The target is a Bacillota protein annotated as a carbonic anhydrase or acetyltransferase of the isoleucine patch superfamily.

Target sequence: MIIEIDGYETKIHKETKIVETAVVAAAVEMKRGSSVWFNAVVRGDRDKIVIGEYSNIQDCSVVHTSLGFPTIIGDHVVVGHNVNLHGCIIGNNTLIGIGAILLDGCEIGENCMVAAGTLIPPGKKIPPNSVVMGNPCCIKRQITAEEIEEIKEISIRYYEKITNFY

Starting minibinder, 79 residues: GELSEEEKEEREEVFEEAWRRGKEKMAEQGVDIESEYYDPETVKRSQKMHRKILENQPEYSVEEAVEMFYERMMTIFLV

A model of the two together, with the target as the first chain:
């Protein structure tokens, strides 16, 4: 369901998919190939939200903002189930694992993997090519070239899958 | 570079041992990733990718490969 609200600009590319039980509200831009899955909520009523090309917001995830803290999601980003993205910036080709929490002002570089259940505290900066896990979060290693390509393949596969539902 | 056949066999042995130990670690937590409750294509893709990574990362010890097994289970495997 797309909910346009007076005073907010909603920009949804025609080549996107939003399932019936999802909510996309207010200042949200969805770029080509992006998708929002079952029971996810994307609400840009404090600051804007941008979902880049071929990025997906999976089941039961919540994307919100605080004033002065937009949520900007790059291209080919995989946002796993039950993730909470709140006022964060996520670089291209990054995977956010199931149940992770990303808080206001944090930034995740490109080509990262954030493990399931990870907490990224306010203002934390994760450099590109990082594998991060835990609470408190810790960089475990650099991502491999194979894993970078794997994330991109997953992002494309998710869009292909949702287009085949309809 | 390309690995020799002997180097490929050594990398395969690291993969097999890491996968065996990784499965045991998961089983200690009550999760059998080879059970009929998991999609066999997902398991095959993960094995194939892990094998390929280890072939391209010749300095990974068995211990490092086991840690990678766990890290991949916590990131990509279920997404």
């Amino acid at each position: 369901m797309i909910i346009e609200i007076d005073g907010y600009e909603t920009k949804i590319h025609k080549e996107t998919k939003i399932v019936e039980t999802a909510v996309v509200a207010a200042a949200v831009e969805m770029k080509r190939g992006s998708s929002v899955w079952f029971n996810a909520v994307v609400r840009g009523d404090r600051d804007k939200i941008v979902i880049g090309e071929y990025s997906n917001i999976q089941d039961c995830s919540v994307v919100h903002t605080s004033l002065g803290f937009p949520t900007i999601i790059g291209d080919h980003v995989v946002v796993g189930h039950n993730v909470n993205l709140h006022g964060c910036i996520i670089g291209n080709n990054t995977l956010i694992g199931i149940g992770a929490i990303l808080l206001d002002g944090c930034e995740i570089g490109e080509n990262c993997m954030v493990a399931a259940g990870t907490l990224i505290p306010p203002g934390k900066k994760i450099p590109p090519n990082s594998v991060v896990m835990g609470n408190p979060c810790c960089i475990k290693r650099q991502i491999t070239a194979e894993e970078i390509e794997e994330i991109k393949e997953i992002s494309i596969r998710y869009y292909e899958k949702i287009t085949n539902f309809y | 570079g390309e690995l020799s056949e002997e180097e490929k066999e050594e990398r395969e042995e690291v993969f097999e041992e890491a996968w065996r130990r990784g499965k045991e670690k998961m089983a200690e937590q009550g999760v059998d990733i080879e059970s009929e409750y998991y999609d066999p294509e997902t398991v095959k893709r993960s094995q194939k990718m892990h094998r390929k990574i280890l072939e391209n990362q010749p300095e990974y010890s068995v211990e490092e490969a086991v840690e990678m097994f766990y890290e991949r289970m916590m990131t990509i495997f279920l997404v």

All structures here are computed, and the effect of each mutation is inferred from those predictions rather than measured.

Design 1 is I53V+L78F+V79N. Next to the starting sequence, it is predicted to bind the target worse. In binder helix 2, I53 lies against target E146 and E147, while the shorter valine keeps only E146. At the end of helix 3, L78 grazes target H81 and I98, but phenylalanine finds no lasting partner. Terminal N79 still rests on target L95 but loses the backbone hydrogen bond to Y158. Any of these losses could matter, and the start remains the parent sequence.

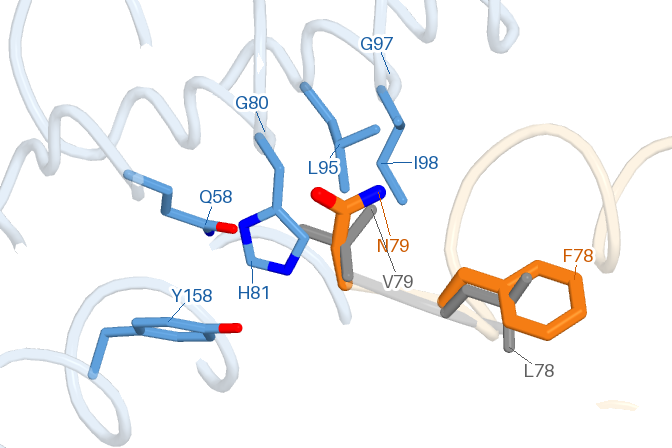
V79N and L78F near target H81, L95, I98 and Y158, with old side chains in gray, new ones in orange and target residues in blue. These views use one predicted model apiece and draw its polar contacts as dashes; some don't hold up in repeat predictions, and the text doesn't count them.

Design 2 is M49I+I53V+Q57E, and its predicted engagement of the target is about unchanged. In helix 2, M49 spans target E146 and E150, whereas isoleucine reaches only E150. V53 trades target E147 for T144, and loop position 57 has no steady contact before or after. Binder I76 picks up target L95, so gains may offset losses. The mutations are not kept.

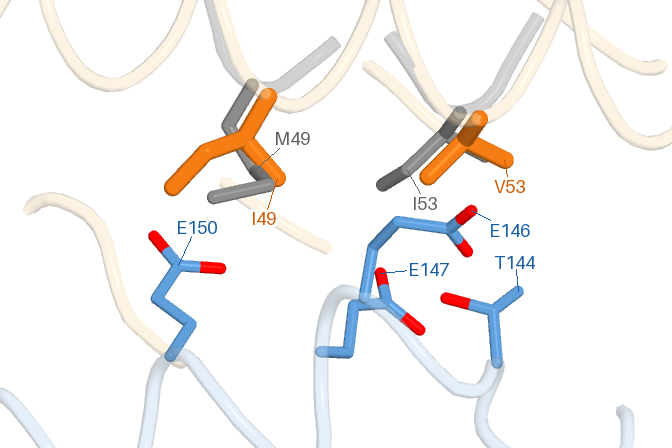
I53V and M49I beside target T144, E146, E147 and E150.

Design 3, R45E+N56L+I76L, is expected to bind the target far worse. In the parent sequence, R45 sits near the like-charged target R157, N56 hydrogen bonds to target E146, and I76 lies against target M113 and E150. The variant cannot be placed reliably on the target, so there are no new contacts to show which mutation is responsible. All three are dropped.

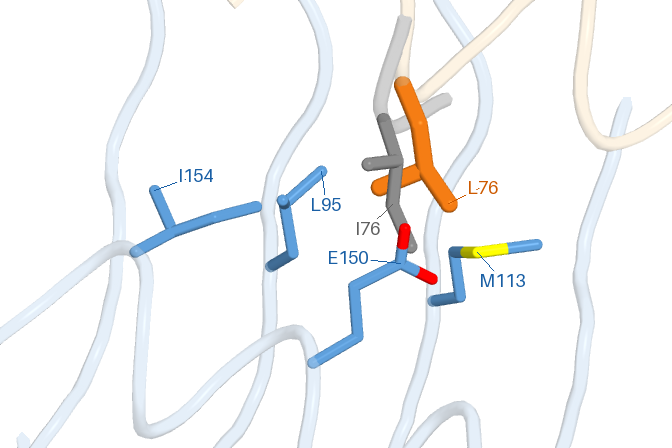
I76L with target L95, M113, E150 and I154.

Design 4 is V31F+T42E+Q57N, and with these mutations the binder is predicted to hold the target more firmly. Loop position 31 and helix 2 position 42 make no steady target contact in either form. N57 now just brushes target E146, while binder V79 loses its backbone hydrogen bond to target Y158. These contacts do not explain the gain. The triple mutant becomes the parent sequence.

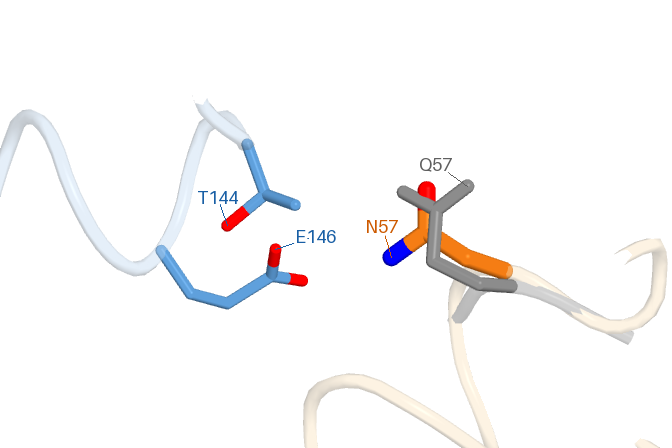
Q57N next to target T144 and E146.

Design 5 is N57H, which honestly looks like a wash in the prediction. Where asparagine only skims target E146, histidine hydrogen bonds to it and leans on target T144. The neighboring binder N56 stops packing against E146, so the two positions may simply be trading contact with the same glutamate. N57 stays.

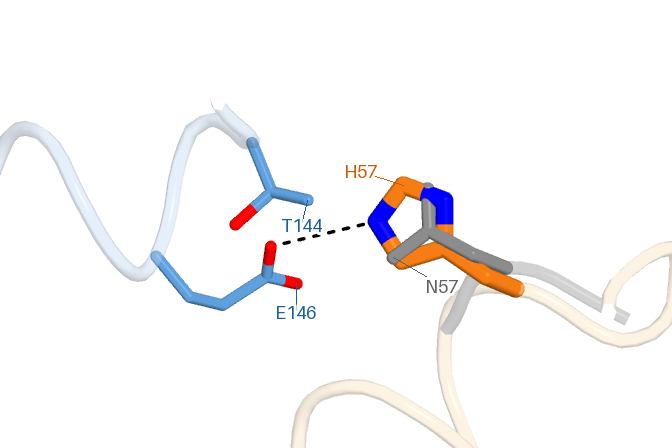
N57H alongside target T144 and E146.

Design 6 is N56Y. Next to the parent sequence, it is predicted to bind about equally well. The tyrosine, in helix 2, still lies against target E146 but gives up the hydrogen bond, which binder N57 now supplies. One donor plausibly stands in for the other at this carboxylate. N56 is retained.

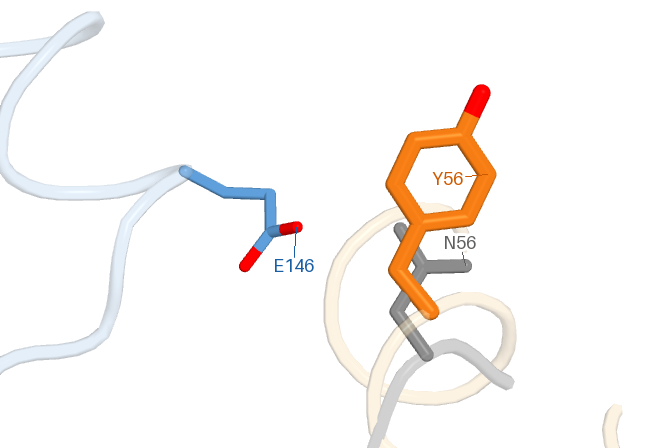
N56Y with target E146.

Design 7 is Q47E+M49N+E71I, and modelled engagement of the target stays about level. Position 47 remains off the interface. N49 replaces methionine's packing on target E146 and E150 with a hydrogen bond to E150. In helix 3, I71 loses the salt bridge to target R141, keeps M133 and adds V131 and K140.

Nearby, binder E67 forms a salt bridge with target K140, T75 hydrogen bonds to the backbone of target A116, and L78 settles on target I98. Binder M74 lets go of target A116 and M133, and N56 no longer packs against target E146. So much rearrangement with no net effect could hide opposing contributions. The parent sequence is unchanged.

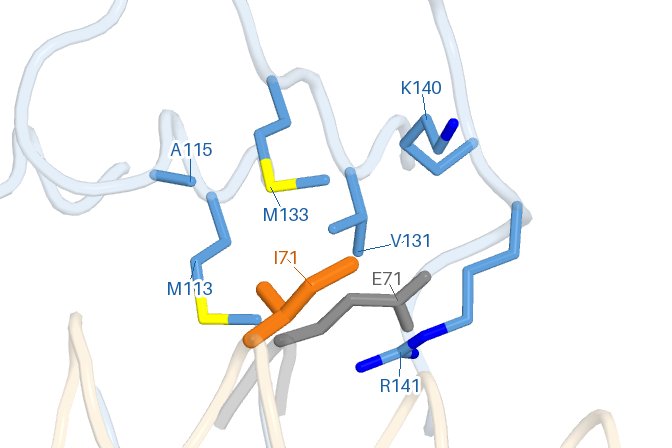
E71I among target V131, M133, K140 and R141.

Design 8, I53V alone, binds the target worse, going by the prediction. As in design 2, valine touches target T144 and E146 and loses E147. Isoleucine's extra carbon probably helps cover the aliphatic stems of the two glutamates. That fits design 1, and suggests that the other sequence differences in design 2 mask the cost. I53 stays.

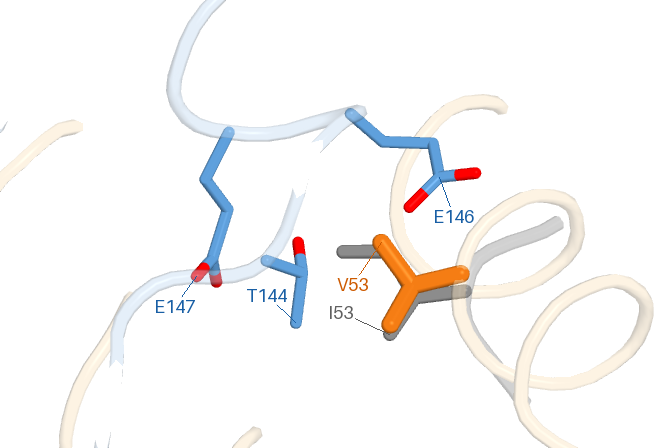
I53V beside target T144, E146 and E147.

Design 9 is I53Y+N57E+V79Q, with which the binder is predicted to hold the target far less firmly. No dependable binding arrangement emerges. Tyrosine may be too bulky where I53 meets target E146 and E147, and glutamine puts a polar group where V79 meets target L95. E57 adds an acid near target E146, though design 2 tolerates it. The causes cannot be separated, and none of the mutations is kept.

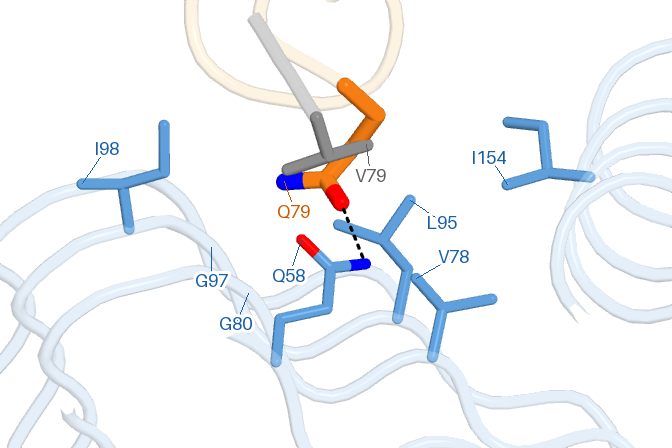
V79Q with target L95, G97, I98 and I154.

Design 10 is K52P+N57L+L78M, and frankly it looks like a large step backward in predicted binding. In the parent sequence, K52 rests on target E146, while N57 and L78 lightly touch target E146 and I98, respectively. The variant's position on the target is too uncertain to read contacts from. Proline lacks the backbone NH that a helix relies on, so disruption of helix 2 is a reasonable suspect, although it is not tested alone. The design is set aside.

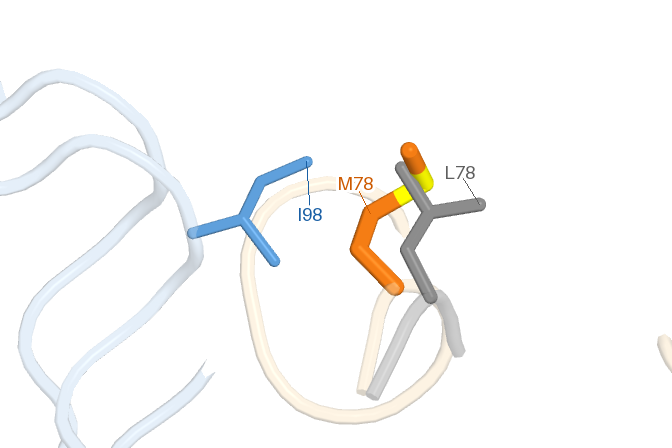
L78M near target I98.

Design 11 is E71I alone. Compared with the parent sequence, it is predicted to bind the target better. Glutamate touches target M133 and pairs with R141, whereas isoleucine sits against V131, M133 and K140 on the target's strands. Valine, methionine and the stem of a lysine offer a largely nonpolar surface, which seems to reward a branched hydrophobic side chain more than a salt bridge.

Contacts also shift along helix 3. The hydrogen bond to the backbone of target A116 passes from binder M74 to T75, M74 leaves target M133, and R72 and L78 gain packing on target E147 and I98, respectively. E71I is carried forward. Its effect here implies that Q47E+M49N cancels the benefit in design 7.

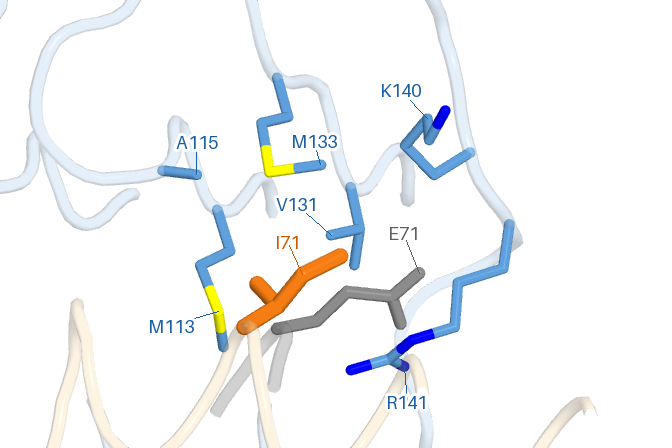
E71I facing target V131, M133, K140 and R141.

Design 12 is A27K+M49N+F77L, and predicted engagement of the target wanes. Positions 27, in helix 1, and 77, in helix 3, have no steady target partner before or after. N49 touches and hydrogen bonds to target E150 but abandons E146. Binder R72 loses its packing on target E147, and R45 approaches the like-charged target R157, although V79 gains target L95 and I154. M49N is the likeliest cause, being the only mutation at the interface. Design 11 remains the parent sequence.

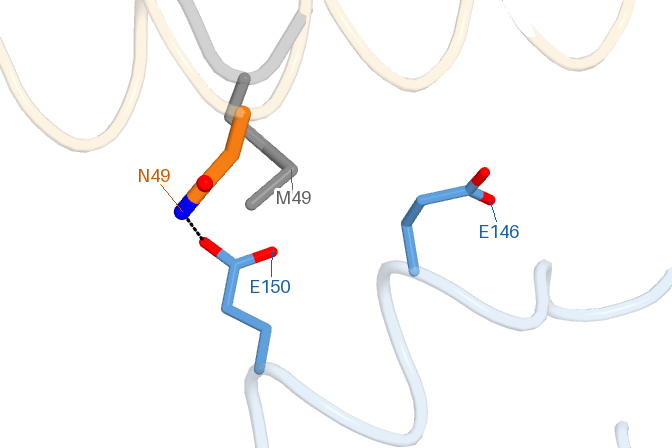
M49N with target E146 and E150.

Design 13, Y38V+Q47E+M49N, is expected to bind the target worse. Positions 38 and 47 stay clear of the target, and N49 again gains a hydrogen bond to target E150 while losing E146. Binder I76 comes off target E150, and V79 gains target I154 and a backbone hydrogen bond to Y158. M49N is never isolated, but all three designs containing it suggest that a short amide is a poor substitute for methionine's reach. These mutations are discarded.

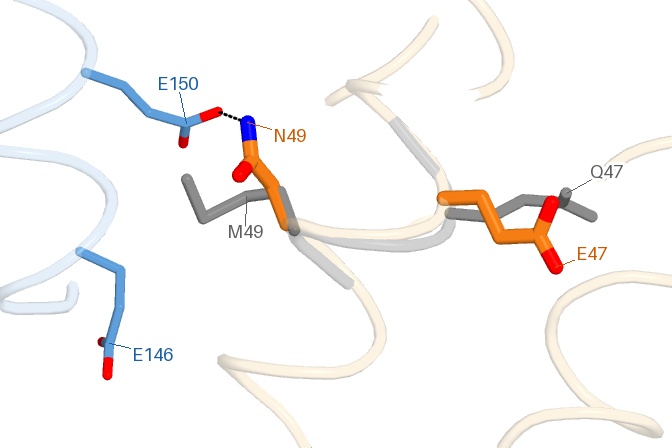
M49N and Q47E, shown with target E146 and E150.

Design 14 is Y37E+S46L+Y60M, and with it the binder has a firmer predicted hold on the target. Loop position 37 and helix 2 position 46 lack steady target contacts in both versions. Loop residue Y60 skims target R141, Q142 and T144, and methionine gives up even that. Binder M74 gains packing on target A116, while I76 loses target E150. The contacts offer no clear explanation. Leucine favors a helix more than serine does, so an effect on the binder's own fold is possible. All three mutations enter the parent sequence.

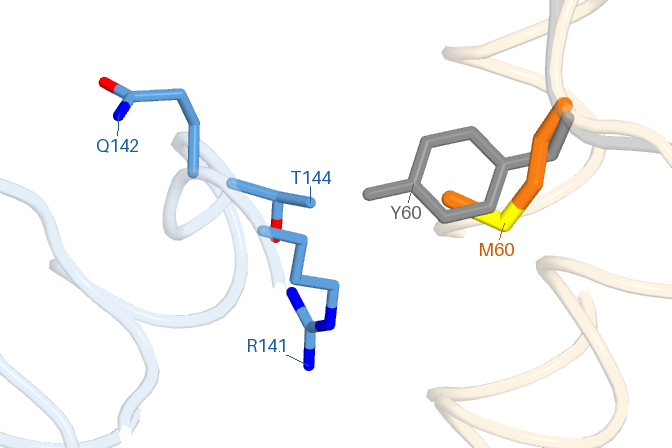
Y60M near target R141, Q142 and T144.

Design 15 is E34D, and honestly its computed effect looks like a wash. Neither acid at this loop position has a lasting contact with the target. Binder E67 stops resting on target K140, at no evident cost. E34 stays.

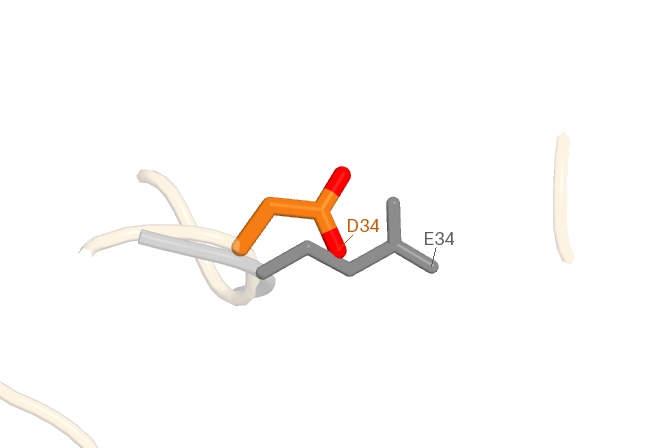
E34D, with no target residue close enough to be drawn.

The best sequence is design 14, which carries V31F+Y37E+T42E+S46L+Q57N+Y60M+E71I. It is predicted to bind far better than the start, and its interface is modelled with confidence.

Final sequence: GELSEEEKEEREEVFEEAWRRGKEKMAEQGFDIESEEYDPEEVKRLQKMHRKILENNPEMSVEEAVEMFYIRMMTIFLV

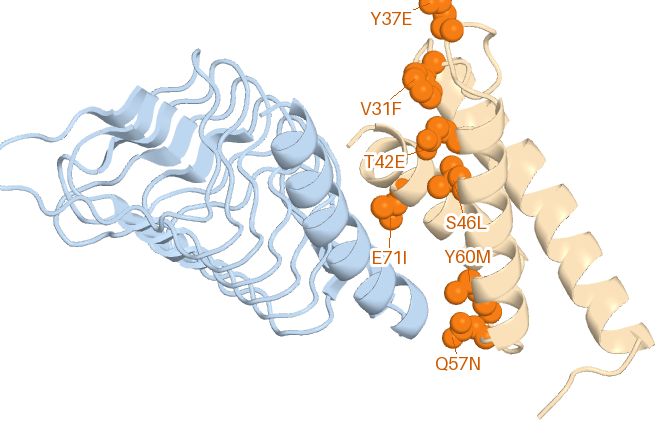
The whole final complex, with the target in pale blue, the binder in pale orange and side chains that differ from the start as orange spheres.

The predictions favor a binder that meets this target with two helices. Helix 3 supplies mostly nonpolar side chains: I71 on target V131, M133 and K140, I76 on target L95, M113 and I154, and M68, M74 and L78 on target R141, A116 and I98, respectively. Isoleucine in place of glutamate at 71 is the only gain traced to a single mutation. Binder T75 suits a site that offers both packing, on target M113 and A115, and a hydrogen bond to the A116 backbone. Binder R72 provides a positive charge for target E147 and E150.

Helix 2 covers the target's acidic helix, and here the predictions favor side chains long enough to lie across the glutamates: M49 over target E146 and E150, and I53 over target E146 and E147. Binder K52 and N56 also meet E146, with some latitude at positions 56 and 57. The other six retained mutations help as two groups, despite making little or no target contact. The predictions argue against shortening I53 to valine and, less directly, against asparagine at 49. They also disfavor R45E+N56L+I76L, I53Y+N57E+V79Q and K52P+N57L+L78M, each of which alters helix 2 and the binder's C-terminal end together.